# Nanobody design against a bacterial DUF5678 domain-containing protein

Target, a bacterial DUF5678 domain-containing protein: MNKQELFEKNLVLTTEFSRYVLEHPEVAKRIPKDAVVVILPEYDQELAEENLKIAKARREKDQPLVLVKVEKLAPVRKSRLVRPKVEIASV

Starting nanobody: QVKLQESGGGLVQPGESLTLSCAVSVRITNLLAIGWYRQAPGKQREMVASIIMFGLEYYLDSVKGRFTVSRDNTKNTVKLQMNSLKPEDTAIYYCNAYELKRGEVQEYWGQGTQVTVSS

Here is the predicted structure of the unmutated complex.
């Protein structure tokens, strides 16, 4: 996995974690301000291993390491329209 | 809307150093990611170095160990320290950022700054 692909996959994970925290502010309070936060997708072992490797390389002495283990991603949201009727009006 | 302004580009000799700076119009701590891309003539734009919201950094393999990306949250800038520059590093360098706005990812680019490493 090249570094740009690694970054792009982690951008998706970071986006989804940010959305989750907005809905669950109690989670944000549990994360120390100086922590290294790493997201570990259990469905993608290679990505999880690379993310952990990068986090350990960046971690300073005594810096907390917070693991966010993700079992799966929910499907991307689809249109909110429910059974719309599409009609062509006669001119 | 996020505004990004690069500075610090120029002409240098091989082995010299440059520091690029990107001024950001929003709090950097609110961005999903911020970093640097480059594009050489006739080549595709490529990620050079990026920081994700939680502080993880990603580097292009050919620059790892020579380039360092960093944030200054007080000055609201992101910097790229480029050491041991090579002619292959010649490119337009762009600041790039991602923001989560109303649940949607928005991508922003700066105007770019030219870095030229002559032999």
């Amino acid at each position: 996995m090249n570094k740009q692909e690694l970054f792009e996959k982690n951008l998706v994970l970071t986006t989804e974690f940010s959305r989750y925290v907005l809905e669950h502010p109690e989670v944000a309070k549990r994360i120390p301000k100086d922590a290294v936060v790493v997201i570990l997708p259990e469905y993608d072992q290679e990505l999880a291993e690379e993310n952990l490797k990068i986090a350990k390389a960046r971690r300073e002495k005594d810096q907390p390491l917070v693991l966010v283990k993700v079992e799966k991603l929910a499907p991307v949201r689809k249109s909110r329209l429910v059974r719309p009727k599409v009609e062509i009006a006669s001119v | 809307q996020v505004k990004l302004q690069e500075s610090g580009g120029g002409l240098v000799q091989p082995g010299e150093s440059l520091t690029l700076s990107c001024a950001v119009s929003v709090r950097i701590t609110n961005l999903l990611a911020i970093g640097w891309y480059r594009q050489a003539p006739g080549k595709q734009r490529e990620m050079v170095a990026s920081i994700i919201m939680f502080g993880l950094e990603y580097y292009l393999d050919s620059v790892k160990g020579r380039f360092t990306v960093s944030r200054d949250n007080t000055k609201n800038t992101v910097k790229l320290q480029m050491n041991s520059l090579k002619p292959e590093d010649t490119a337009i360098y762009y600041c790039n950022a991602y923001e989560l706005k109303r649940g949607e990812v928005q991508e922003y680019w700066g105007q770019g700054t030219q870095v030229t490493v002559s032999s």

The site is mostly helical. One stretch of the target, from Lys3 to Arg19, presents hydrophobic Leu6, Phe7 and Leu11 among polar neighbours such as Asn10, Thr14 and Thr15. The starting nanobody also reaches target Val37 on a strand, and Ile54 and Arg58 on another helix. Numbering runs sequentially along each chain, without an antibody scheme.

All structures and binding outcomes here are computational estimates, and none has been measured. Each candidate is compared with the working design, the best one so far.

## 1. Binder position 56

Leu56→Met in CDR2 leaves predicted binding about the same. The longer, more flexible methionine still lies against target Ile54 but trades Ala55 for Asn51, while binder Glu57 stops packing against target Arg58. The working design stays as it is.

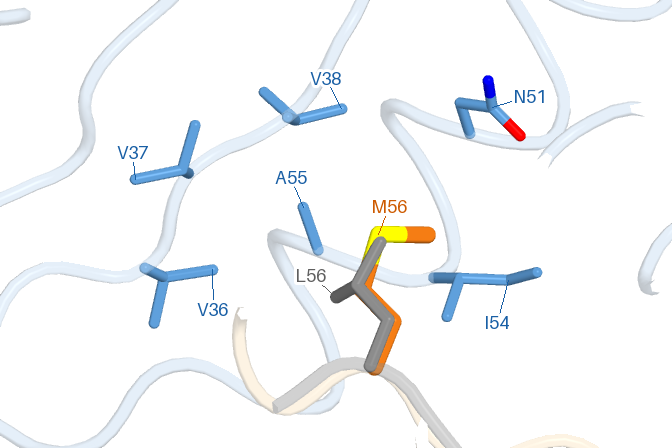
Leu56→Met near target Asn51, Ile54 and Ala55, with the old side chain gray, the new one orange and target residues blue. Throughout, dashed lines are the polar contacts of just the one model drawn; the text counts only contacts that most of the models share.

## 2. Binder positions 58 and 98

Tyr58→Gly in CDR2 with Tyr98→Ile in CDR3 gives a far poorer predicted binder, with no reliable pose. Both tyrosines cover target Phe7 in the working design, and Tyr58 also hydrogen-bonds to Asn10. Removing both rings probably strips too much from this patch, though neither swap can be singled out.

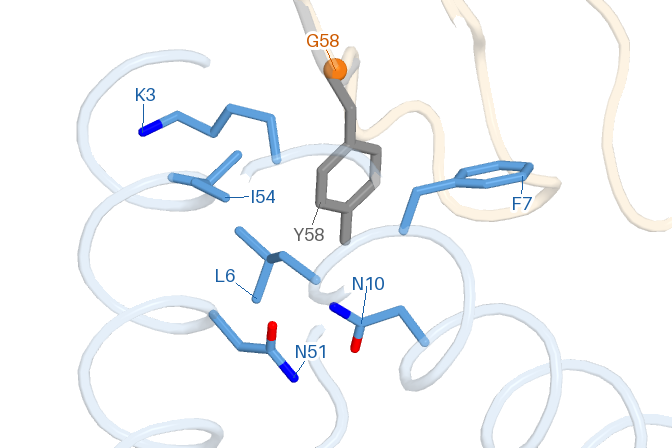
Tyr58→Gly, laid onto the earlier design's pose, near target Leu6, Phe7 and Asn10.

## 3. Binder positions 32 and 103

With Leu32→Phe in CDR1 and Gly103→Ser in CDR3, the candidate is a much poorer predicted binder and cannot be placed confidently. The original leucine rests on target Thr15, and the glycine backbone hydrogen-bonds to target Arg19. A ring may crowd the helix, or serine may restrict the loop.

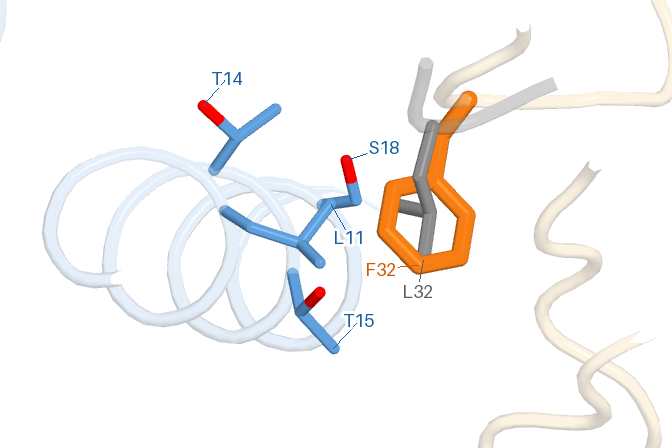
Leu32→Phe beside target Leu11, Thr14, Thr15 and Ser18.

## 4. Binder positions 52 and 58

Ile52→Leu and Tyr58→Glu, both in CDR2, make no real difference to predicted binding. Leucine keeps target Phe7 and Asn10 and exchanges Thr14 for Leu11. Glutamate retains the hydrogen bond to Asn10 and the packing on Leu6 and Phe7, but loses Ile54. A ring seems dispensable at binder position 58, at least in this pairing. Neither swap is kept.

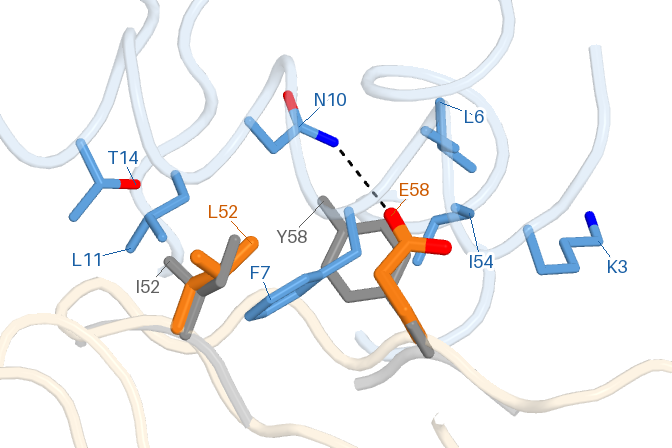
Ile52→Leu and Tyr58→Glu around target Leu6, Phe7, Asn10 and Leu11.

## 5. Binder positions 52 and 56

Combining Ile52→Leu with Leu56→Met yields a better predicted binder, and both swaps enter the working design. Leucine again moves from target Thr14 to Leu11, a more hydrophobic partner. Methionine adds target Asn51 while holding Ile54 and Ala55. Since methionine alone is neutral, the gain presumably comes from the leucine or the pairing. It arrives despite binder Lys64 approaching the like charge of target Lys3.

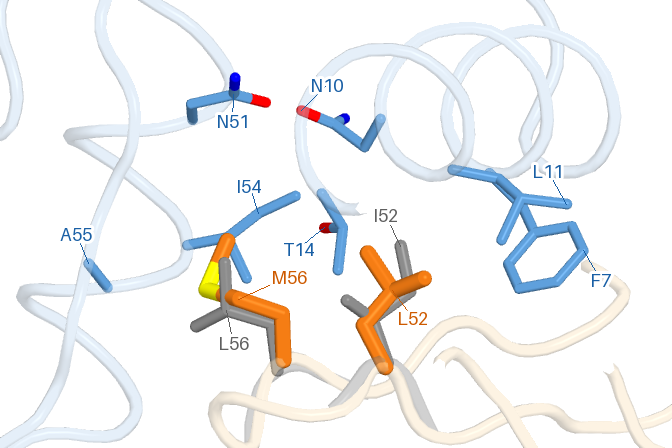
Ile52→Leu and Leu56→Met with target Phe7, Leu11, Asn51 and Ile54.

## 6. Binder position 54

Phe54→Leu in CDR2 produces a better predicted binder and is carried forward. The ring lies against target Thr14, Phe17 and Val37. Leucine keeps only Val37 of these, but reaches Ile39 and gains a backbone hydrogen bond to target Arg58. The smaller side chain may let the loop settle closer to the strand.

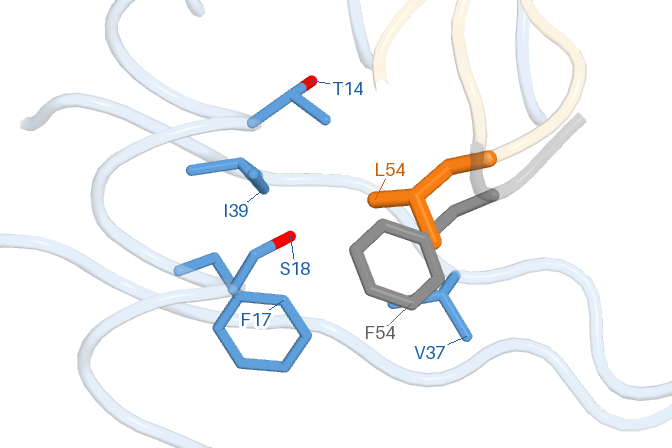
Phe54→Leu among target Thr14, Phe17, Val37 and Ile39.

## 7. Binder position 32

Leu32→Asn makes a far poorer predicted binder. Leucine sits against target Thr14 and Thr15, whereas asparagine only grazes the helix, and the salt bridge from binder Asp61 to target Lys3 disappears. Threonines offer methyl groups as well as hydroxyls, which may explain why a hydrophobic partner suits them.

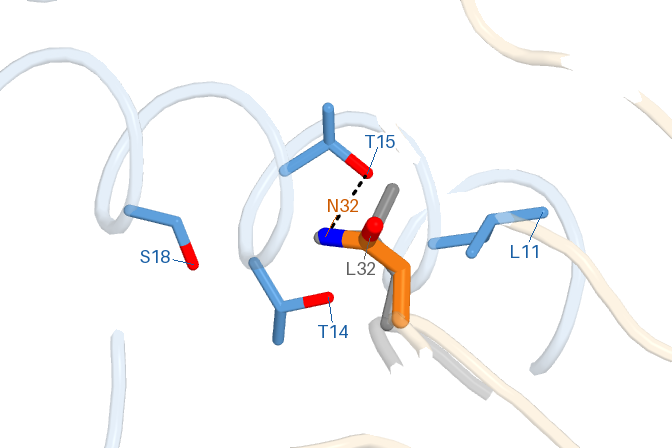
Leu32→Asn facing target Thr14 and Thr15.

## 8. Binder positions 52 and 103

The candidate carrying Leu52→Lys and Gly103→Asn is a much poorer predicted binder, without a dependable pose. Lysine puts a charge where leucine meets target Phe7, Asn10 and Leu11, and burying it would be costly. Replacing the glycine that bonds to target Arg19 could also contribute.

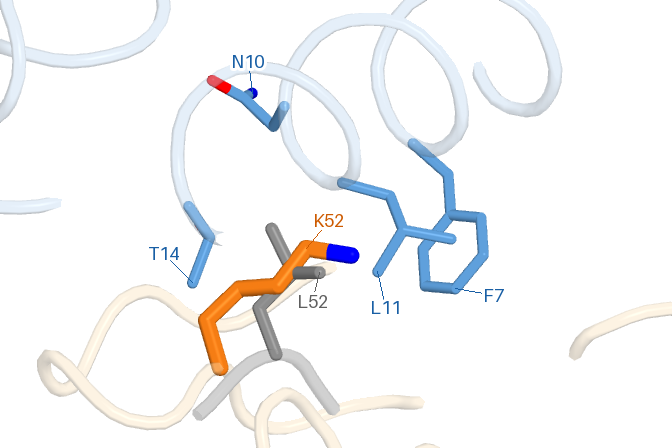
Leu52→Lys near target Phe7, Asn10 and Leu11.

## 9. Binder positions 33 and 59

Ala33→Tyr in CDR1 plus Tyr59→Ala in CDR2 is a far poorer predicted binder, and its placement is uncertain. The small Ala33 sits directly against target Phe7, so a tyrosine may not fit. Binder Tyr59 only brushes target Lys3, but could help support its own loop.

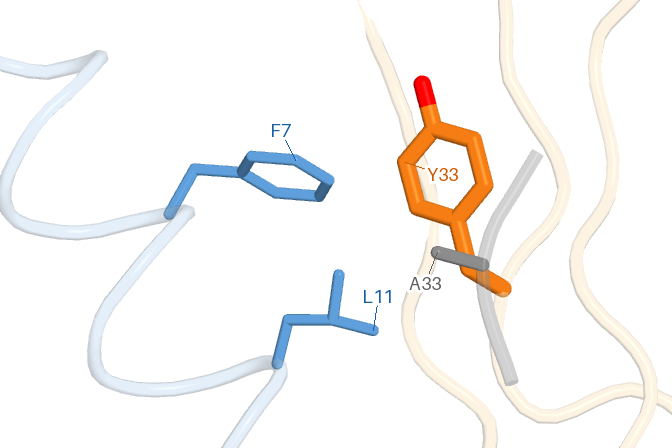
Ala33→Tyr beside target Phe7 and Leu11.

## 10. Binder positions 32 and 58

Pairing Leu32→Ile with Tyr58→Ala results in a much poorer predicted binder. Isoleucine preserves the contacts with target Thr14 and Thr15. Alanine keeps Phe7 but loses Leu6 and Asn10, hydrogen bond included, and the salt bridge to target Lys3 also goes. Binder Met56 picks up Leu6 and Asn10, apparently without compensating. The contacts point toward the alanine, though it is not tested alone.

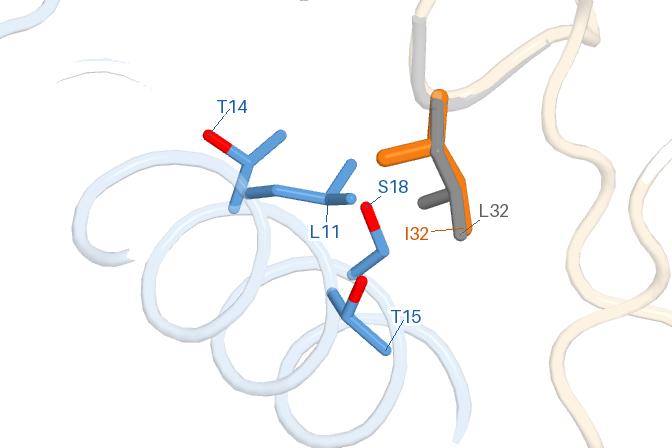
Leu32→Ile near target Leu11, Thr14 and Thr15.

## 11. Binder positions 34 and 58

Ile34→Val in CDR1 together with Tyr58→Ile gives a better predicted binder, and the working design takes both. Isoleucine gives up the hydrogen bond to target Asn10 and packs against Lys3, Leu6 and Phe7. Binder Met56 now covers Asn10, and binder Leu54 gains target Phe17. Hydrophobic fit may matter more here than the lost bond. Neither residue at binder position 34 steadily touches the target, but an indirect contribution remains possible.

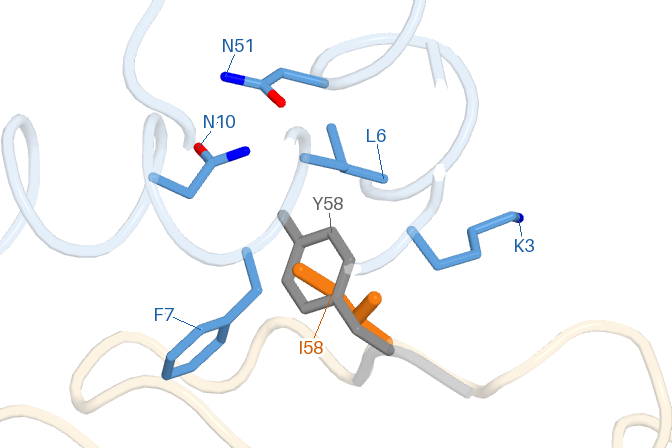
Tyr58→Ile with target Lys3, Leu6, Phe7 and Asn10.

## 12. Binder positions 56 and 100

Met56→Leu with Leu100→Ile in CDR3 is a poorer predicted binder. Methionine spans target Leu6, Asn10, Asn51 and Ile54, while leucine reaches only Asn10 and Ile54. Isoleucine holds target Arg19 but loses Ser18, and binder Leu54 loses its backbone bond to target Arg58. Reduced reach at either position could be responsible.

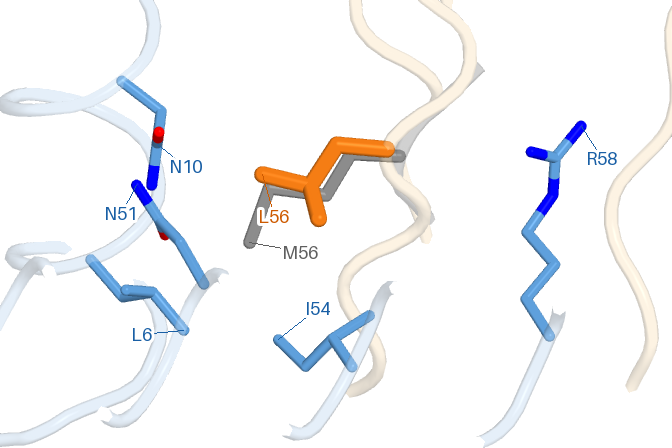
Met56→Leu among target Leu6, Asn10, Asn51 and Ile54.

## 13. Binder position 32

Leu32→Ser leaves a far poorer predicted binder. Serine hydrogen-bonds to target Thr15 but gives up leucine's packing on both threonines, and binder Leu100 shifts from target Ser18 to Thr15. The new bond seems a weak substitute for nonpolar contact.

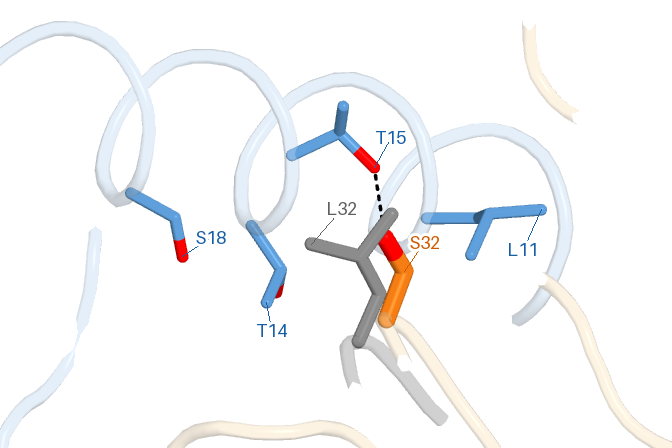
Leu32→Ser facing target Thr14, Thr15 and Ser18.

## 14. Binder positions 33 and 98

With Ala33→Val and Tyr98→Arg comes a poorer predicted binder. Valine touches target Leu11 as well as Phe7, but arginine keeps only Leu11, and the salt bridge to target Lys3 breaks. Extra bulk or a charge beside this hydrophobic patch may be disturbing the fit.

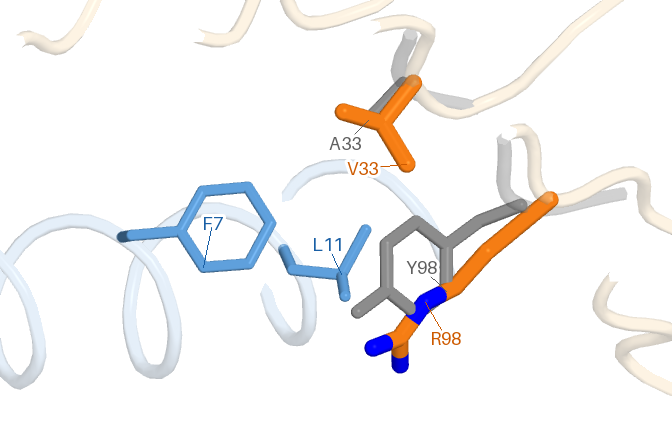
Ala33→Val and Tyr98→Arg next to target Phe7 and Leu11.

## 15. Binder position 98

Tyr98→Lys alone makes a poorer predicted binder. Lysine still touches target Phe7 and Leu11, so the contacts do not explain the drop. A flexible, charged chain probably covers them less well than a flat ring.

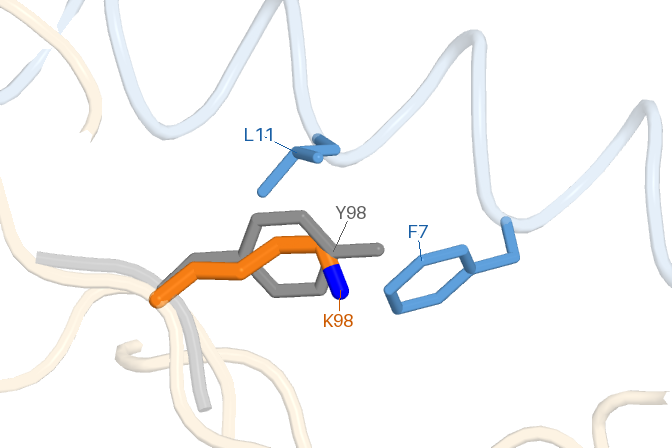
Tyr98→Lys against target Phe7 and Leu11.

## 16. Binder positions 32 and 103

The pair Leu32→Asn and Gly103→Gln is a poorer predicted binder. Asparagine replaces packing on the target threonines with a hydrogen bond to Thr15, while glutamine preserves the backbone bond to Arg19. The drop is milder than for asparagine alone, but the working design has since changed, so glutamine cannot be credited.

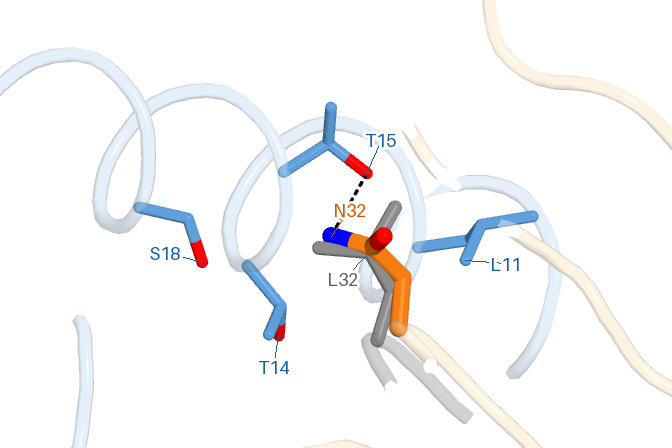
Leu32→Asn near target Thr14, Thr15 and Ser18.

## 17. Binder positions 59 and 100

Tyr59→Glu and Leu100→Pro together give a poorer predicted binder. Glutamate, like tyrosine, only skims target Lys3. Proline loses leucine's hold on target Ser18 and Arg19, and the backbone bond from binder Gly103 to Arg19 vanishes, suggesting a reshaped CDR3.

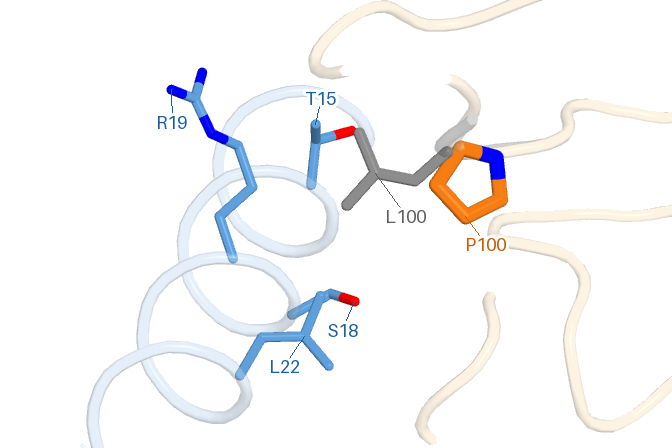
Leu100→Pro near target Ser18, Arg19 and Leu22.

## 18. Binder positions 54 and 98

Leu54→Val alongside Tyr98→Leu makes a much poorer predicted binder. The shorter valine retains target Val37 and the backbone bond to Arg58, but loses Phe17 and Ile39. Both binder Leu98 and Ala33 lack contact with target Phe7. Two hydrophobic patches thin out at once, and either may matter.

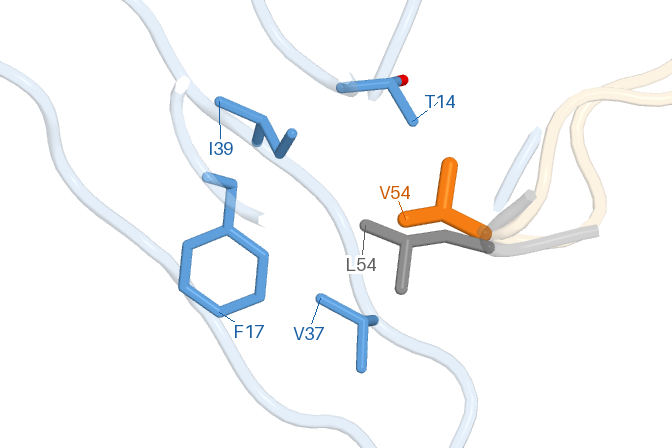
Leu54→Val among target Phe17, Val37 and Ile39.

## The final design

The best overall is candidate 11, carrying Ile34→Val, Ile52→Leu, Phe54→Leu, Leu56→Met and Tyr58→Ile. It is a far better predicted binder than the starting nanobody, with a confidently modelled interface.

Final sequence: QVKLQESGGGLVQPGESLTLSCAVSVRITNLLAVGWYRQAPGKQREMVASILMLGMEIYLDSVKGRFTVSRDNTKNTVKLQMNSLKPEDTAIYYCNAYELKRGEVQEYWGQGTQVTVSS

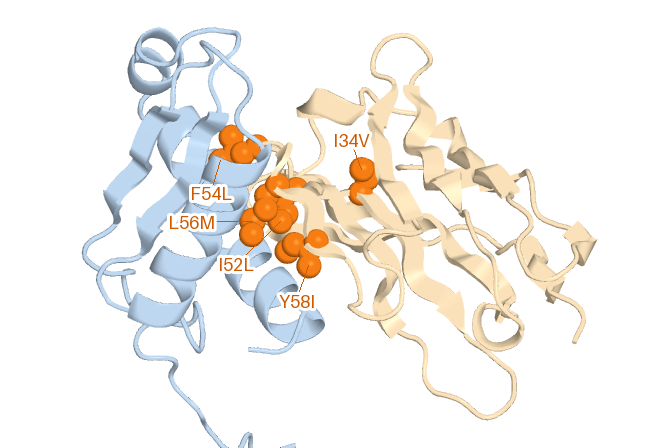
The final complex, with the target pale blue, the binder pale orange and side chains that differ from the start as orange spheres.

## What this target wants

The predictions favor hydrophobic cover around target Leu6, Phe7 and Leu11. On the binder, that means a small Ala33, leucine at 52, tyrosine at 98 and a substantial side chain at 58, with isoleucine in the best design. They also favor binder Leu32 against target Thr14 and Thr15, and binder Leu54 against target Phe17, Val37 and Ile39. Binder Met56 bridges two helices in the final model, and Leu100 covers target Ser18 and Arg19.

The polar links to preserve are the salt bridge from binder Asp61 to target Lys3, and backbone bonds from binder Leu54 and Gly55 to target Arg58 and from binder Gly103 to target Arg19.

The clearest things to avoid, each tested alone, are asparagine or serine at binder position 32 and lysine at 98. The predictions also disfavor rings at 32 or 33, lysine at 52, valine at 54, glycine or alanine at 58 and proline at 100, though that evidence comes only from paired swaps.